# Editing a nanobody against a DUF2384 domain-containing protein

Our target is a DUF2384 domain-containing protein from Hyphomicrobiales.

Target sequence: MSNEARAKRETADDGKEAGNFPAVLPPDFIVGSDRLDRLRQMGFSNDEIYAIVAPRRTLDRRIQTGRMLSAGESDRVLRLERVHEHAERTLGSRDKAGRWLRKENRALGGAIPIRLLESETGAYMVEEVLTRIDFGMFS

Starting nanobody, numbered sequentially along the chain: EVQLVESGGGLVQPGGSLTLSCAASGFTDRIDTMAWYRQAPGKKRELVAYISYGGLDAYMKSVKGRFTISRDNAKNSVYLQMNSLRAEDTAVYYCAAGVPALSRDYWGQGTLVTVSS

Every structure and outcome here is a computed prediction, and none is a laboratory measurement.

## Gly98→Ile

We begin in the binder's CDR3, where Gly98, which has no side chain, only grazes the target's Phe21. With isoleucine there, the mutant ranks far higher and becomes the current lead.

Ile98 rests against the Phe21 ring, so the likely gain is better burial of a hydrophobic surface. The binder also shifts: its Ala35 and Tyr37 leave Phe21, while its Tyr50 gains packing and a hydrogen bond with the target's Arg82.

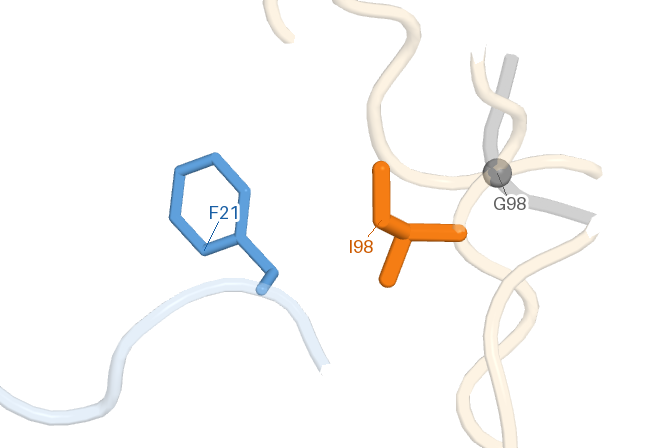
Gly98→Ile beside the target's Phe21, with the old residue in gray, the new one in orange and the target in blue. Each close-up shows one of several predicted models, with close polar atoms joined by dashes; the discussion ignores those that don't recur across predictions.

## Gly54→Ser/Pro100→Leu/Ser103→Lys

In CDR2, Gly54 makes a backbone hydrogen bond to the target's Glu85. In CDR3, Pro100 brushes the target's Thr131, and Ser103 has no lasting partner. Predicted binding is stronger, and we carry all three edits forward.

Ser54 adds a side-chain hydrogen bond to Glu85, and Leu100 lies against the target's His86. Lys103 meets Thr131 and forms a salt bridge with the target's Glu128. Each contact makes chemical sense, but they arrive together and the binder moves, so we cannot divide the credit.

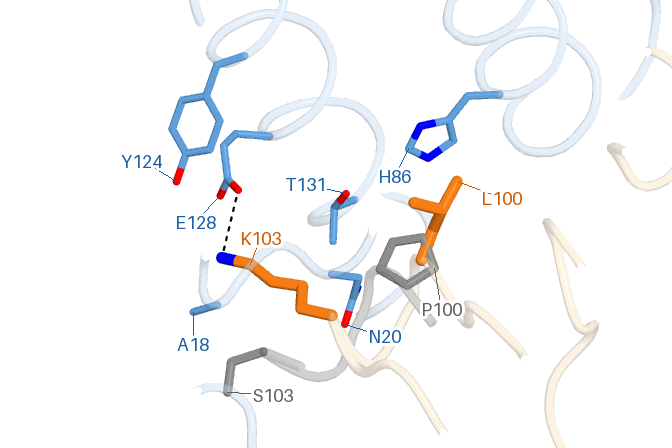
Ser103→Lys/Pro100→Leu, with target residues including His86, Glu128 and Thr131.

## Tyr53→Phe

Now we remove the hydroxyl from binder Tyr53, whose backbone hydrogen-bonds to the target's Glu85. The ranking hardly moves, and the current lead keeps its tyrosine.

Phenylalanine makes the same backbone bond, which suggests that the hydroxyl contributes little.

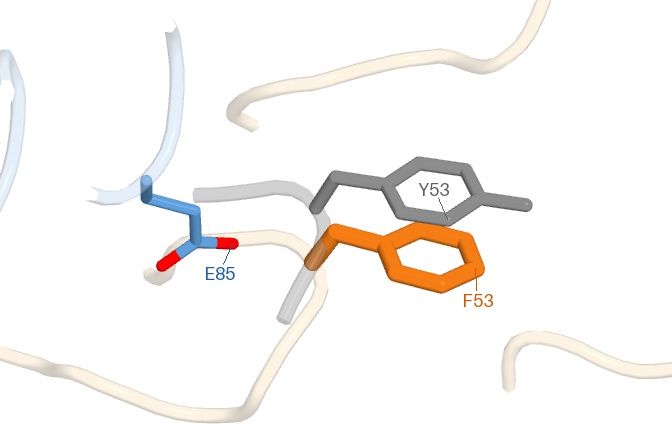
Tyr53→Phe beside the target's Glu85.

## Tyr50→Trp/Tyr59→Val/Leu100→Thr

Tyr50, in CDR2, sits among the target's Phe21, Leu25, Phe29 and Arg82, hydrogen-bonding to the arginine. Binder Tyr59 skims the target's Asp28, Phe29 and Ile30, and Leu100 contacts the target's His86. This mutant ranks far worse, so we set it aside.

The prediction cannot place the binder reliably, leaving no new contacts to read. Tryptophan may crowd the site around position 50, but any of these edits could be responsible.

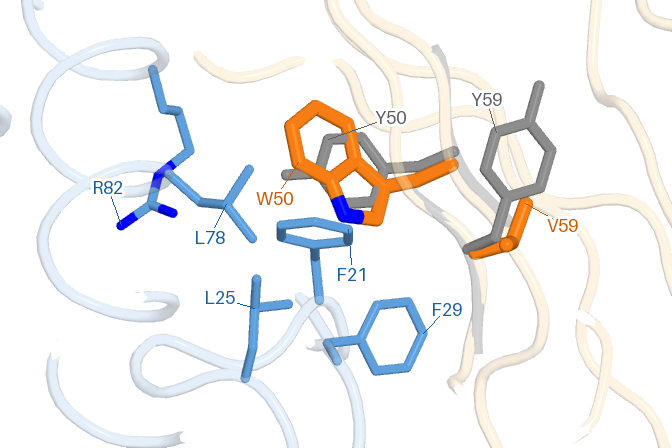
Tyr50→Trp/Tyr59→Val, with the target's Phe21, Leu25, Phe29, Leu78 and Arg82.

## Arg30→Asp/Thr33→Ile/Tyr50→Asp

In CDR1, Arg30 lies against the target's similarly charged Arg89, and Thr33 touches the target's Phe21. They change along with Tyr50, in its largely hydrophobic surroundings. Predicted binding is far weaker, and the current lead stands.

Again we have no dependable model of the complex. Trading a well-packed ring for a small charged group is plausibly costly, and it could mask whatever the CDR1 edits do.

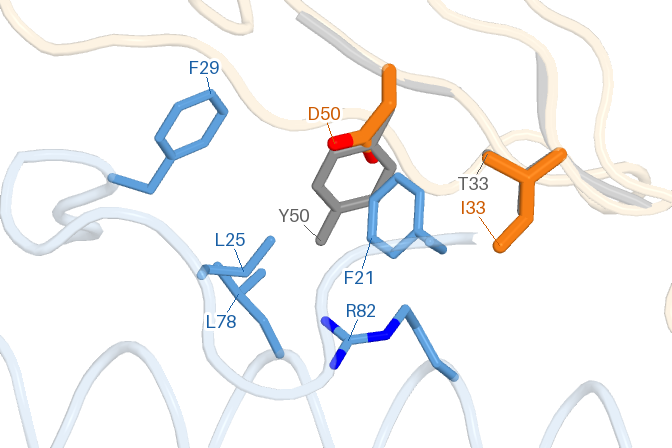
Tyr50→Asp/Thr33→Ile overlaid on the current lead's pose, with target residues including Phe21, Phe29 and Arg82.

## Tyr50→Gln/Leu56→Trp/Lys103→Thr

Here Tyr50 becomes a neutral amide. We also change Leu56, which leans on the target's Arg38 and Glu81, and Lys103, the partner of the target's Glu128. By the score, the mutant is far inferior, and we keep none of it.

Its position on the target is uncertain. Glutamine lacks the ring, tryptophan adds bulk and threonine cannot form a salt bridge, so there are several possible causes.

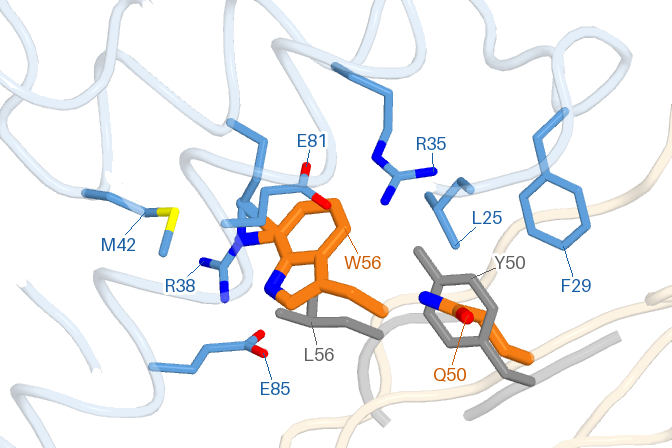
Leu56→Trp/Tyr50→Gln, with target residues including Leu25, Phe29, Arg38 and Glu81.

## Ser54→Tyr/Val99→Asn/Arg104→Tyr

Binder Ser54 holds the target's Glu85 through both backbone and side chain. In CDR3, Val99 makes no persistent contact, and Arg104 sits near a like charge, the target's Arg9. The mutant ranks lower and is dropped.

Tyr54 lies against Glu85 and hydrogen-bonds to the target's Glu88, while Asn99 grazes the target's Arg89 and Tyr104 meets its Lys16. The binder shifts, and positions 53 and 54 lose their hydrogen bonds to Glu85. That loss may outweigh the new contacts, although no edit is isolated.

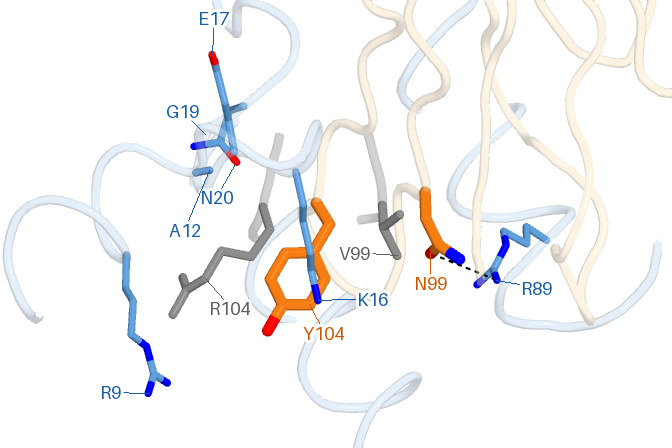
Arg104→Tyr/Val99→Asn, with target residues including Arg9, Lys16 and Arg89.

## Leu100→Tyr

What happens if binder Leu100, resting on the target's His86, becomes aromatic? Predicted binding is about the same, so leucine stays.

Tyrosine rests on the same histidine. This position seems to accept either large side chain, with no clear advantage for the ring.

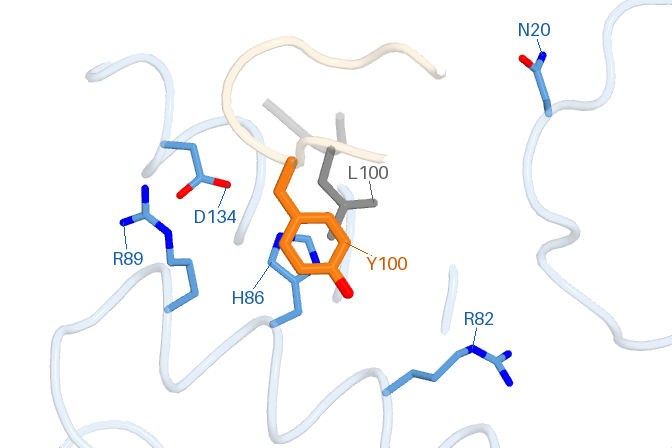
Leu100→Tyr, with target residues including His86, Arg89 and Asp134.

## Tyr50→Trp

This time binder Tyr50 changes alone, amid the target's Phe21, Leu25, Phe29 and Arg82. The mutant is predicted to bind far more weakly, and we retain tyrosine.

No trustworthy binding arrangement emerges, but we now know that this edit is enough to cause a large drop. Since even another aromatic residue cannot substitute, the site probably depends on tyrosine's size, its hydroxyl, or both.

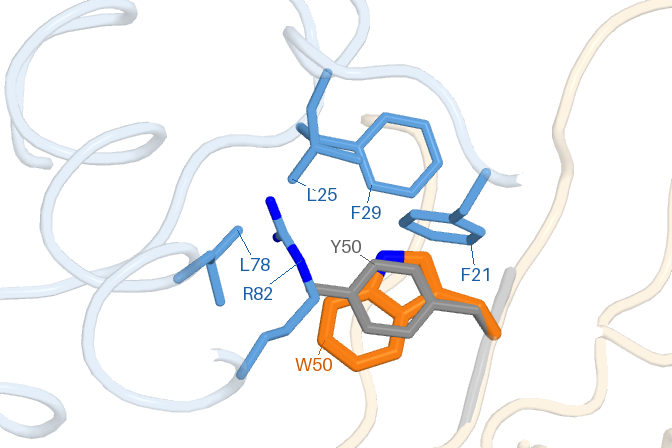
Tyr50→Trp overlaid on the current lead's pose, with the target's Phe21, Leu25, Phe29, Leu78 and Arg82.

## Arg30→Ser

Back in CDR1, Arg30 presses against the target's Arg89. With serine in its place, the mutant ranks better and takes over as the current lead.

Ser30 makes only glancing contact with Arg89, and the binder resettles so that its Tyr53 lies against that arginine. Relief of repulsion between positive charges is the likely reason. Our earlier aspartate also removed the positive charge, but that mutant had lost Tyr50 as well.

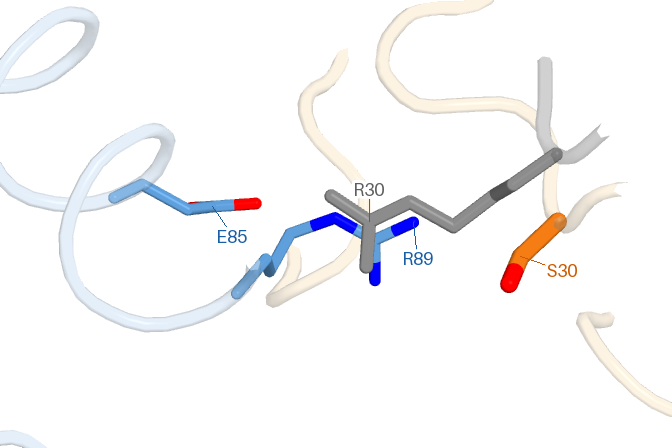
Arg30→Ser, with the target's Glu85 and Arg89.

## Ser52→Arg/Ser54→Asn/Tyr106→Arg

Both CDR2 serines hydrogen-bond to the target's Glu85, while Tyr106 in CDR3 just reaches the target's Glu10. This combination ranks far lower, leaving the current lead unchanged.

Arg52 forms a salt bridge with Glu85 and lies against the target's Arg82. However, Asn54 touches Glu85 without hydrogen-bonding, binder Tyr53 loses its bond there too, and Tyr50 lets go of Arg82. The long arginine may disrupt more than it adds, though we cannot separate it from the other edits.

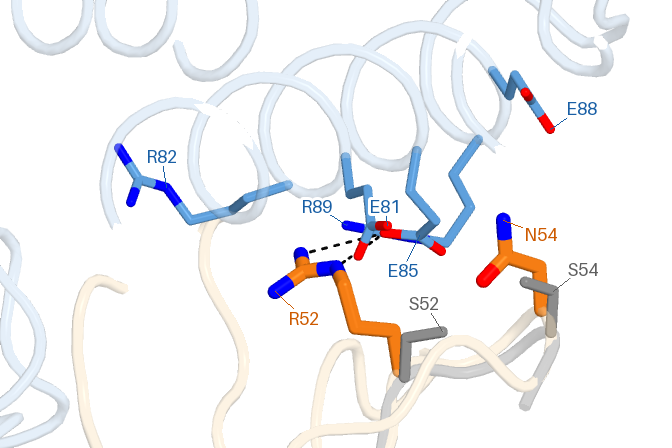
Ser52→Arg/Ser54→Asn, with target residues including Arg82 and Glu85.

## Asp57→Ser

Asp57, in CDR2, makes a backbone hydrogen bond to the target's Arg35. The serine mutant ranks about level with the current lead and is not adopted.

The bond survives, and binder Tyr37 gains one to the backbone of the target's Asn20. The negative charge at position 57 appears dispensable.

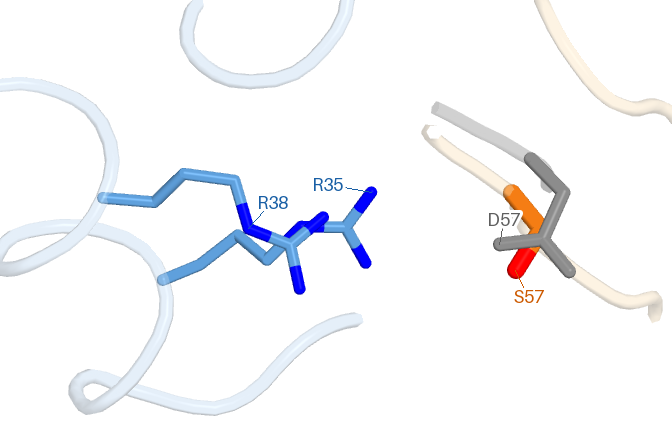
Asp57→Ser, with the target's Arg35 and Arg38.

## Asp57→Tyr

The same Asp57, bonded to the target's Arg35, now becomes tyrosine. Predicted binding is much weaker, so aspartate remains.

The backbone bond survives again, but the binder moves. Its Leu47 leaves the target's Pro22, its Tyr50 loses the hydrogen bond to Arg82, and its Lys61 loses one to the target's Asp28. Because serine is tolerated, the ring's bulk is a likelier cause than the missing charge.

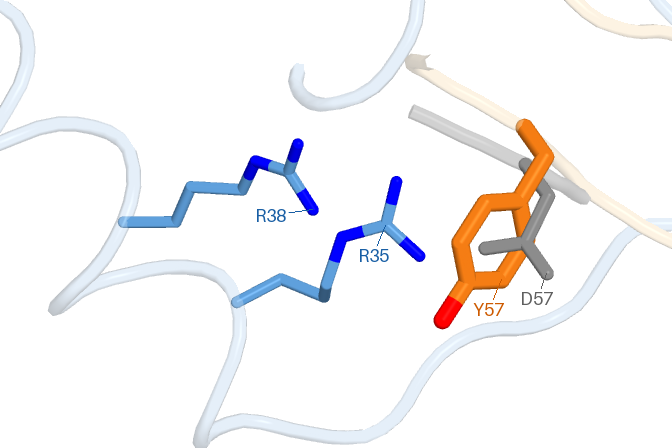
Asp57→Tyr, with the target's Arg35 and Arg38.

## Tyr59→Ile

Tyr59, in CDR2, has only light contact with the target's Asp28, Phe29 and Ile30. Isoleucine here is far inferior by the score, and we discard it.

Ile59 still skims Asp28 and Phe29, so the local contacts do not explain the drop. The binder shifts, again losing the Leu47 contact with Pro22 and a Lys61 bond to Asp28. Perhaps tyrosine helps hold this part of the nanobody in shape.

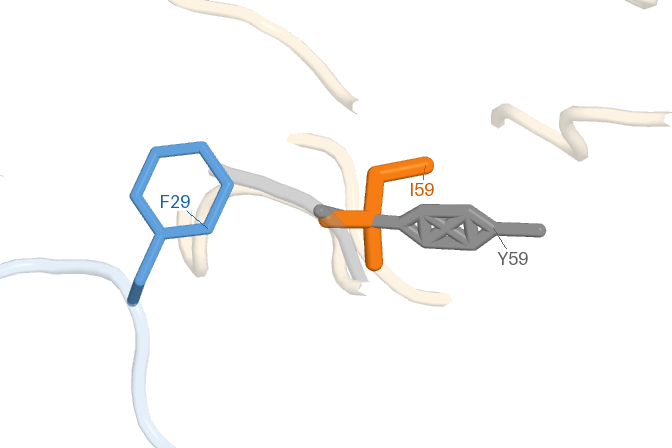
Tyr59→Ile beside the target's Phe29.

## Ile98→Asp

We return to binder Ile98, lying against the target's Phe21, and make it aspartate. The mutant ranks far worse, and isoleucine stays.

Asp98 still touches Phe21 and even hydrogen-bonds to its backbone. But binder Asp105 loses its own bond to that backbone, and Tyr50 parts from the target's Arg82. A charge beside this hydrophobic ring probably costs more than the new bond repays.

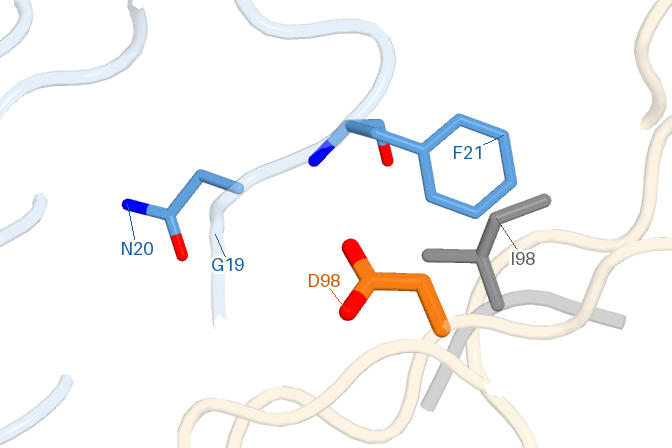
Ile98→Asp, with the target's Gly19, Asn20 and Phe21.

## Arg30→Ser/Gly54→Ser/Gly98→Ile/Pro100→Leu/Ser103→Lys

Together, these retained edits give our best design. It ranks far higher than the starting nanobody, and its interface is predicted with confidence.

Final sequence: EVQLVESGGGLVQPGGSLTLSCAASGFTDSIDTMAWYRQAPGKKRELVAYISYSGLDAYMKSVKGRFTISRDNAKNSVYLQMNSLRAEDTAVYYCAAIVLALKRDYWGQGTLVTVSS

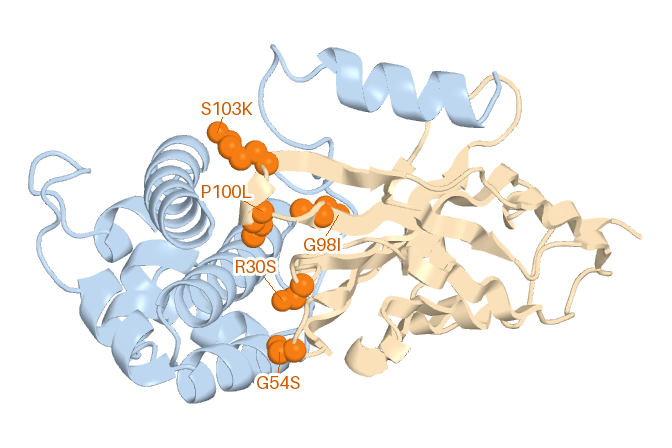
The whole final complex, with the target in pale blue, the binder in pale orange and side chains that differ from the start as orange spheres.

So what does this target want? The predictions favor hydrophobic cover for its Phe21, Leu25 and Phe29. Binder Tyr50 touches all of them while hydrogen-bonding to the target's Arg82, and Ile98 adds nonpolar packing against Phe21.

They also favor small hydrogen-bonding side chains at binder positions 52 and 54, facing the target's Glu85, and serine over arginine at position 30, near its Arg89. Leucine or tyrosine at 100 suits the target's His86, and lysine at 103 complements its Glu128, although the gains at 54, 100 and 103 are seen only together.

The predictions argue against replacing Tyr50, putting a negative charge at 98, adding bulk at 57 or trading Tyr59 for a branched aliphatic residue. They also discourage gaining a new salt bridge or hydrogen bond at the expense of the existing contacts with the target's Arg82 and Glu85.